Scientist: The surface this nanobody covers is mostly helical, with hydrophobic side chains set among acidic ones. It belongs to a DUF1307 domain-containing protein from Erysipelotrichaceae.

The target sequence is: MKKLMVIMALCMMMVGCNSDDHEMVCTYKKDKDKGTITVRYSGDKIKQLQFDATQYIDSDLLDEVGEKDFEAYWRKNVEAYNKEGVSVDSAYDKETRMASMQIDVSLDQLKDRNYSDFYLNDNLSLKSFKKRVEDQLNYTCK

The starting nanobody is: EVQLVESGGGVVQPGGSLRLSCVASRIIKDNDPFAWYRQTPGNQRDWLATIFNEEHTYYADSVKGRFTVSRDNAKNTVYLQMNSLRPEDTALYYCRDHRENYWGQGTLVTVSS

Colleague: Every structure and binding outcome here is computed, not measured. Numbering runs sequentially along each chain, with no antibody scheme. We compare each trial with the incumbent, the best design so far.

Scientist: The first trial changes H to F at position 98, in CDR3. The histidine hydrogen-bonds to target D58 and E64 and rests against D60 and L61. Is the variant tighter or looser?

Colleague: Much looser, by prediction, with no reliable bound pose. Phenylalanine cannot make those hydrogen bonds, which may matter in this starting design.

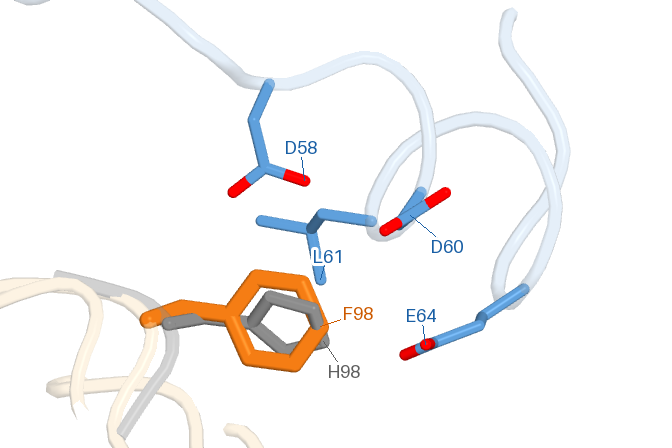
H to F at 98, overlaid on the incumbent's pose near target D58, D60, L61 and E64, with the old side chain gray, the new orange and the target blue. Only one of the repeated predictions is pictured each time, with dashes for its possible hydrogen bonds; only those that persist from model to model count as bonds in the text.

Scientist: In CDR2, take F to S at 52 and Y to Q at 58. F52 lies against target L61, V65, F70 and Y73, and Y58 against V65. What happens to the bound state?

Colleague: It is predicted to be greatly destabilised, and no dependable pose emerges. Replacing both rings with polar groups probably uncovers the hydrophobic patch.

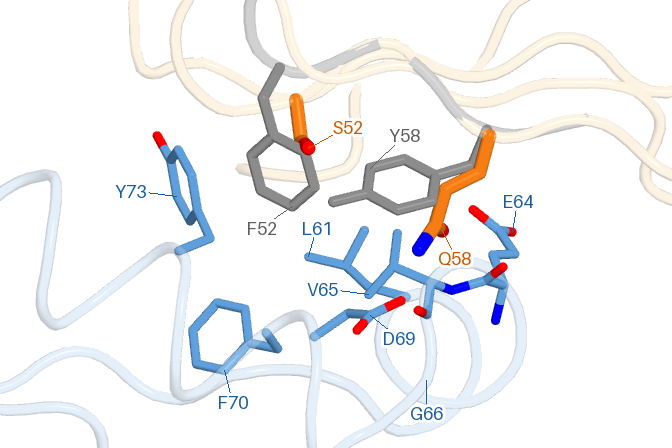
F to S at 52 and Y to Q at 58, overlaid on the incumbent's pose near target L61, V65, F70 and Y73.

Scientist: How does engagement respond to N to K at 53 plus H to F at 98? N53 only grazes target Y73, while H98 bonds to D58 and E64.

Colleague: Predicted engagement weakens sharply, leaving the pose uncertain. The change at 98 does that alone, so we learn little about the lysine.

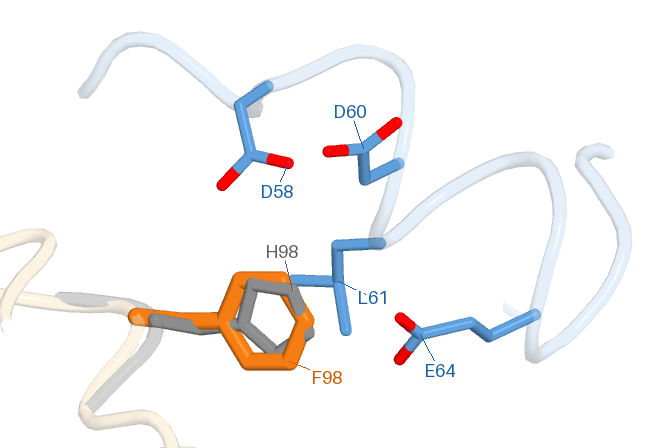
H to F at 98, overlaid on the incumbent's pose beside target D58, D60, L61 and E64.

Scientist: Is binding tighter or looser with Y to D at 58, replacing the ring on target V65?

Colleague: Far looser in the prediction, without a trustworthy pose. Aspartate offers little to cover valine, and target E64 and D69 may repel it.

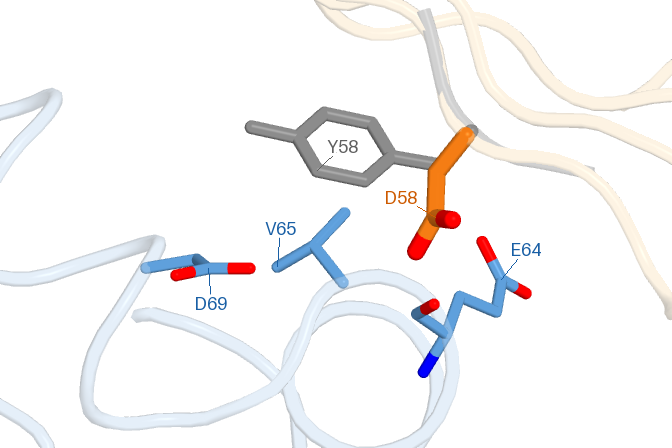
Y to D at 58, overlaid on the incumbent's pose near target E64, V65 and D69.

Scientist: Consider R to L at 96 and R to Y at 99. R96 forms a salt bridge with target D60, and R99 hydrogen-bonds to Q55. How does the bound state fare?

Colleague: It is predicted to be destabilised. L96 finds no lasting partner, and Y99 just brushes target Y28 and D33. Binder W47 loses its hydrogen bond to target E64, though binder Y37 now leans on that residue. Removing positive charge beside an acidic surface is a plausible cause.

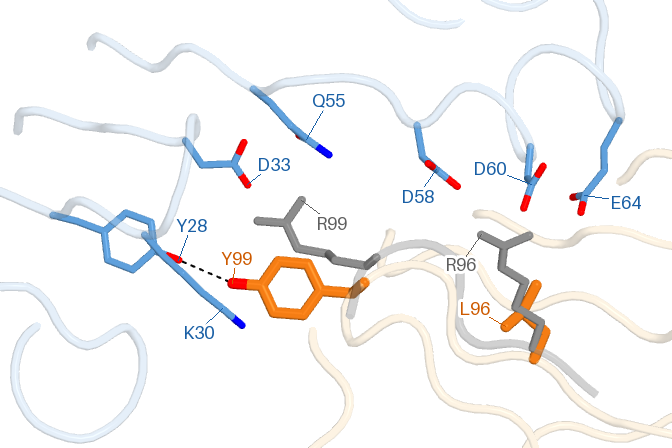
R to L at 96 and R to Y at 99, near target D33, Q55 and D60.

Scientist: What about engagement with F to S at 52 and R to V at 96? The old residues cover the hydrophobic patch and pair with target D60, respectively.

Colleague: Computed engagement is much weaker, with no settled pose. Both ring packing and a charge pair are presumably lost, and their costs can't be separated.

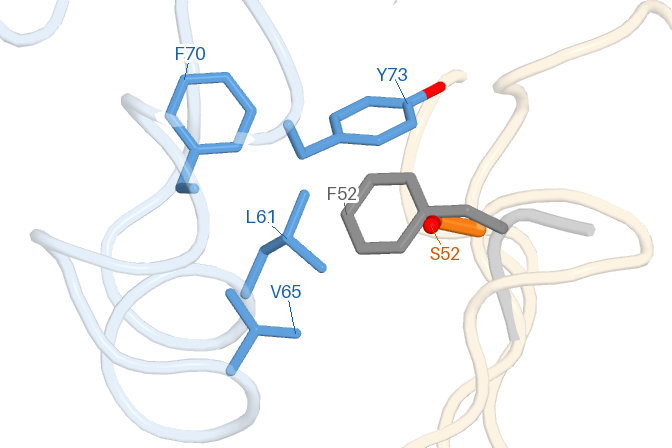
F to S at 52, overlaid on the incumbent's pose against target L61, V65, F70 and Y73.

Scientist: Now H to Y at 56 and Y to F at 58, where the old rings touch target Y73 and V65, respectively. Tighter or looser?

Colleague: Tighter, as predicted, and both changes enter the incumbent. Y56 keeps target Y73 and reaches K76, while F58 keeps V65 and adds D69. The rings seem to cover more of the helix, though this trial cannot divide the credit.

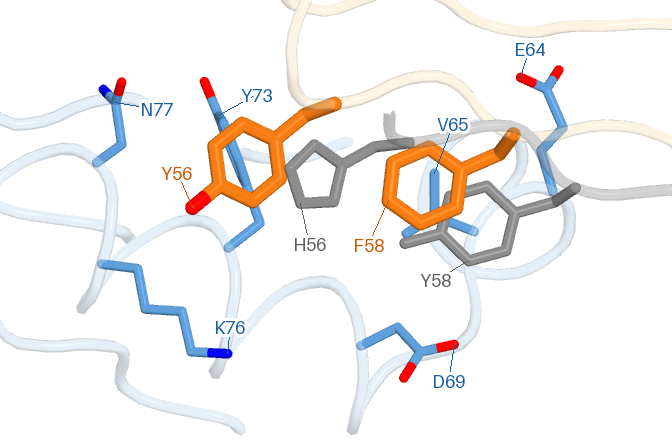
H to Y at 56 and Y to F at 58, with target V65, D69, Y73 and K76.

Scientist: How is the bound state affected by F to P at 52 and F to L at 58? F52 sits on the hydrophobic patch, and F58 on target V65 and D69.

Colleague: The prediction has it severely destabilised, with no credible pose. Both replacements are nonpolar, so ring shape may matter, or proline may distort the backbone.

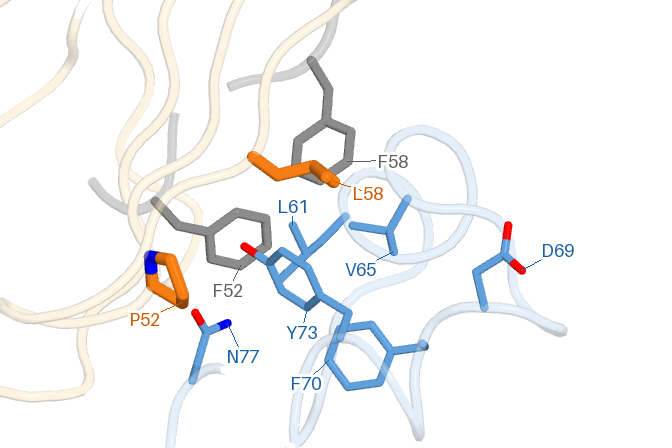
F to P at 52 and F to L at 58, near target L61, V65, D69, F70 and Y73.

Scientist: Binder A35 makes only glancing contact with target E64. What does A to H at 35 do to engagement?

Colleague: Predicted engagement drops steeply, and no pose is well supported. There is probably no room for a ring there.

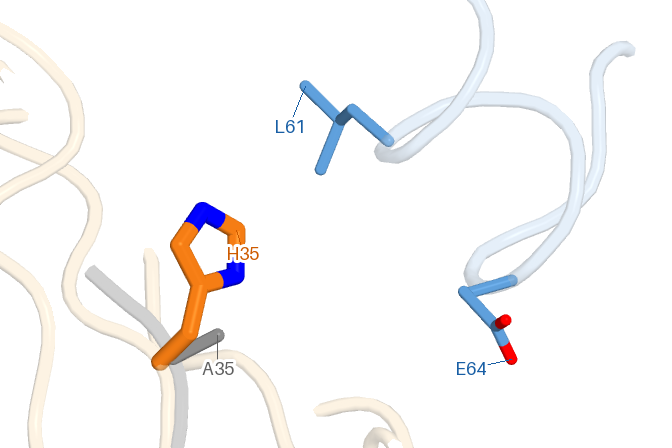
A to H at 35, near target L61 and E64.

Scientist: F to Y at 52 adds a hydroxyl to the ring against target L61, V65, F70 and Y73. Is that tighter or looser?

Colleague: It is predicted to be much looser. Tyrosine loses V65 while keeping the others, and binder H98 loses its hydrogen bond to target D58. The hydroxyl likely fits poorly in this nonpolar spot and shifts the packing.

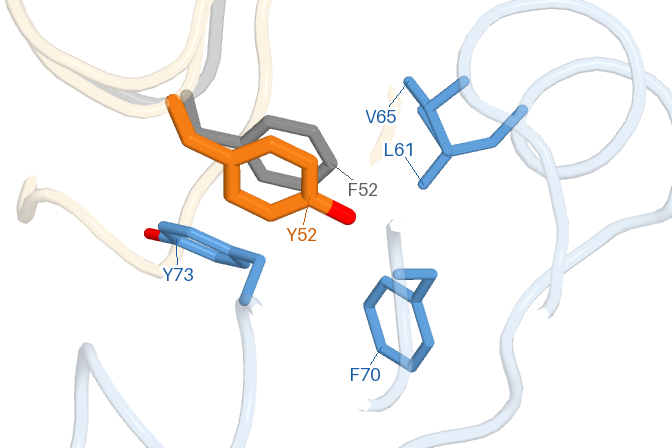
F to Y at 52, against target L61, V65, F70 and Y73.

Scientist: Take T to K at 57 with H to F at 98. T57 has no persistent target contact, and H98 bonds to target D58 and E64. What becomes of the bound state?

Colleague: It is predicted to be stabilised, and both changes carry forward. K57 also stays off the target. F98 rests on target D58 and L61, and binder R96 gains a salt bridge to D58 while packing less against D60. Binder W47 and T50 lose their hydrogen bonds to target E64, but binder Y37 packs against it.

Scientist: Why does F98 behave differently now?

Colleague: The contacts don't settle that. Y56 and F58 may hold the pose while CDR3 adjusts, or K57 may attract the acidic surface from a distance.

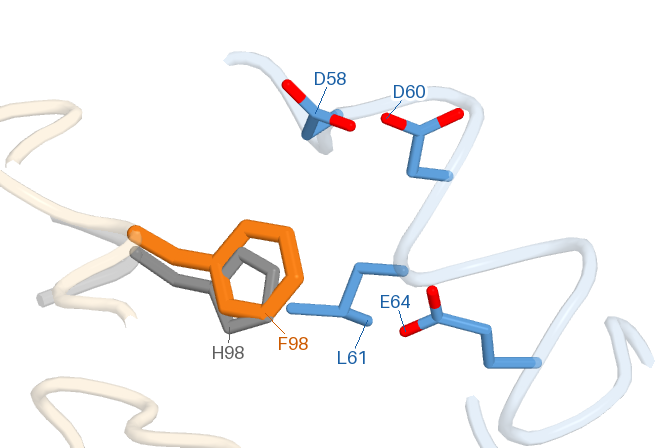
H to F at 98, with target D58, D60, L61 and E64.

Scientist: How does engagement change with Y to F at 56 and R to E at 99? In this incumbent, Y56 touches target Y73, and R99 pairs with D33.

Colleague: It weakens in the prediction. F56 contacts target Y73 and K76, while E99 has no stable partner. Either the missing hydroxyl or the reversed charge could be responsible.

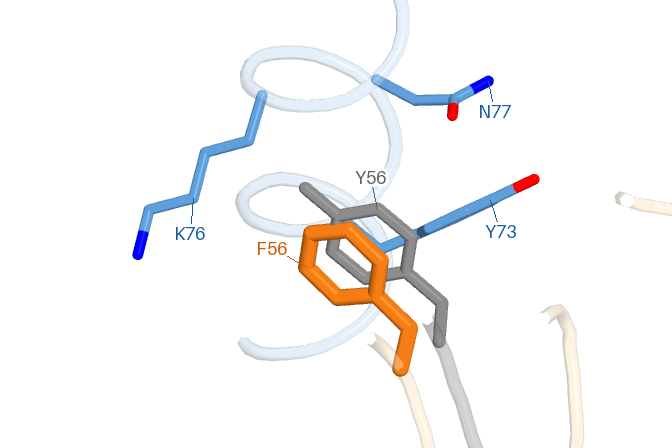
Y to F at 56, near target Y73, K76 and N77.

Scientist: Next is P to V at 33 with R to K at 96. P33, in CDR1, lies on target L61, and R96 bridges D58 and D60. Tighter or looser?

Colleague: Predicted binding is far looser, with the pose unresolved. Lysine keeps the charge but may not span both aspartates, and valine lacks proline's backbone restraint.

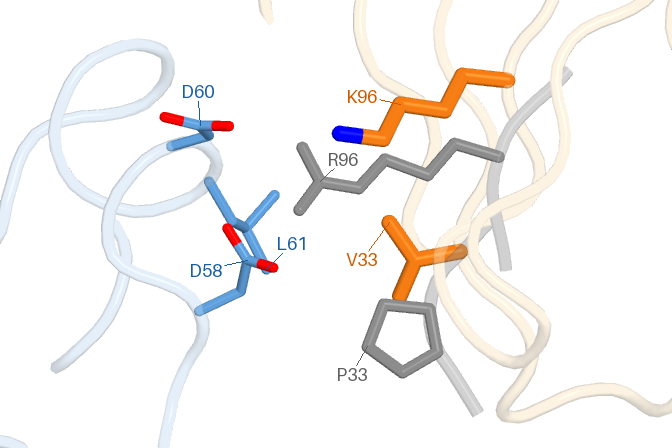
P to V at 33 and R to K at 96, near target D58, D60 and L61.

Scientist: What happens to the bound state with K to Y at 29 and R to E at 99? K29 leans on target L137, and R99 pairs with D33.

Colleague: It is predicted to be essentially unaltered, so the incumbent stays. Y29 skims target Q136, and E99 again lacks a partner. The salt bridge from R99 seems dispensable, unless tyrosine offsets its loss.

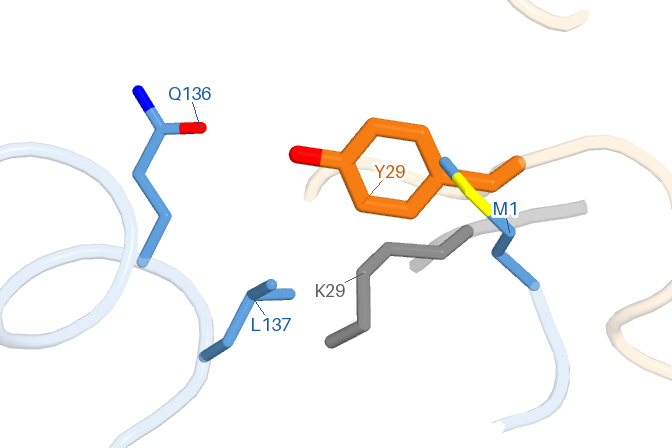
K to Y at 29, near target Q136 and L137.

Scientist: And engagement with K to H at 29 alone, again replacing the lysine on target L137?

Colleague: Predicted engagement strengthens, and H29 joins the incumbent. It keeps the L137 contact and hydrogen-bonds to the backbone of target Q136. The compact ring probably places its polar nitrogen well for that bond.

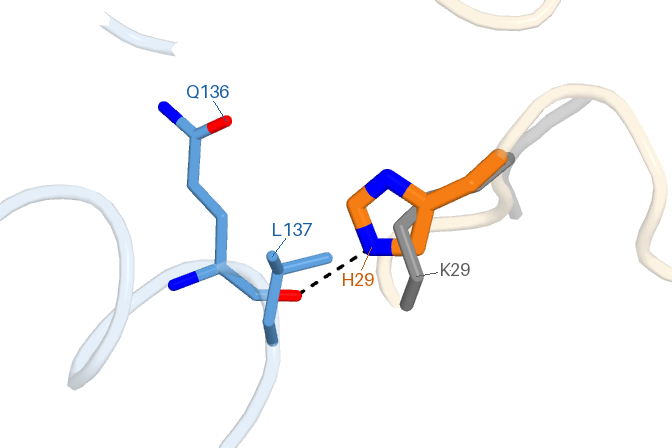
K to H at 29, with target Q136 and L137.

Scientist: F to Y at 58 restores the original residue, where phenylalanine touches target V65 and D69. Tighter or looser?

Colleague: Neither. Predicted affinity roughly matches the incumbent's, and F58 stays. Tyrosine makes the same contacts, suggesting that the ring is what counts and that the earlier paired gain owed more to Y56.

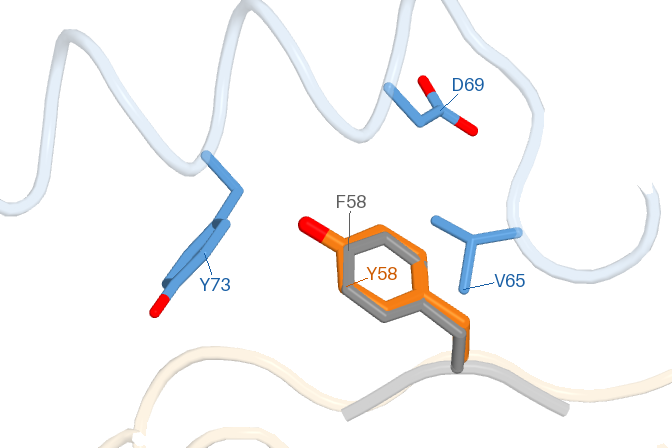
F to Y at 58, with target V65, D69 and Y73.

Scientist: How does the bound state take I to N at 27 and P to S at 33? I27 rests on target Q136, and P33 on L61.

Colleague: It is heavily destabilised in the prediction. N27 only grazes target D135 and Q136, and S33 hardly reaches L61. Binder N31 loses its hydrogen bonds to target Y73 and N77, although binder R99 gains one to Y28. CDR1 as a whole may have shifted.

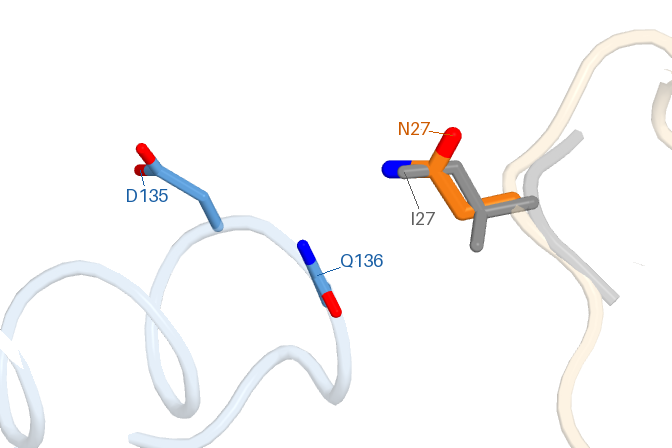
I to N at 27, near target D135 and Q136.

Scientist: What about engagement with F to G at 52 and F to Y at 58? These rings cover the hydrophobic patch and target V65 and D69.

Colleague: Predicted engagement is far weaker, with no convincing pose. Tyrosine at 58 is neutral alone, so the likely cause is glycine leaving the patch bare.

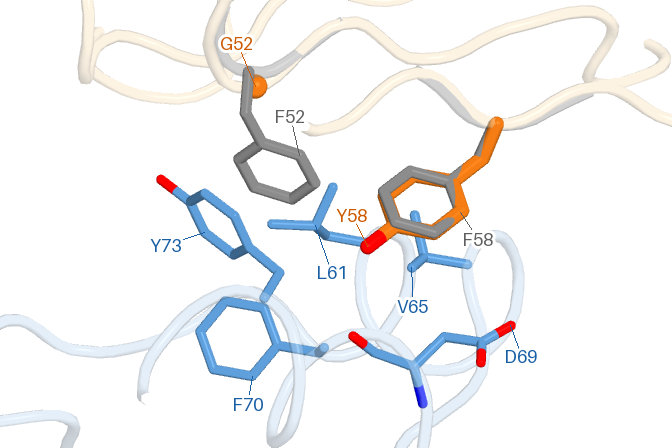
F to G at 52 and F to Y at 58, overlaid on the incumbent's pose near target L61, V65, F70 and Y73.

Scientist: Which design comes out best overall?

Colleague: The one carrying H29, Y56, K57, F58 and F98. It is predicted to bind far better than the start, with a confidently modelled interface.

Its sequence is: EVQLVESGGGVVQPGGSLRLSCVASRIIHDNDPFAWYRQTPGNQRDWLATIFNEEYKFYADSVKGRFTVSRDNAKNTVYLQMNSLRPEDTALYYCRDFRENYWGQGTLVTVSS

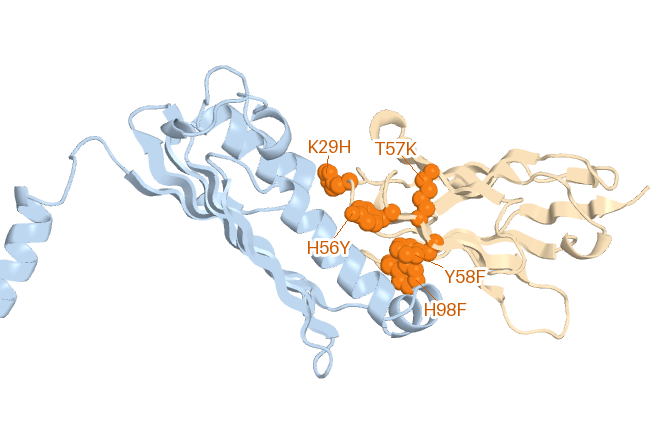
The final complex, with the target pale blue, the binder pale orange and side chains that differ from the start as orange spheres.

Scientist: So what does this target want from a binder?

Colleague: The predictions favor phenylalanine at binder position 52, covering target L61, V65, F70 and Y73, flanked by tyrosine at 56 and either phenylalanine or tyrosine at 58. They favor arginine at 96 for target D58 and D60, though it is never changed alone. Phenylalanine at 98 is favored only alongside Y56, K57 and F58.

In CDR1, they favor histidine at 29 for the target's Q136 backbone, and keeping I27, P33 and the hydrogen bonds from N31 to target Y73 and N77. They argue against bulk at 35, an acid at 58, and shrinking the ring at 52 or even adding a hydroxyl to it.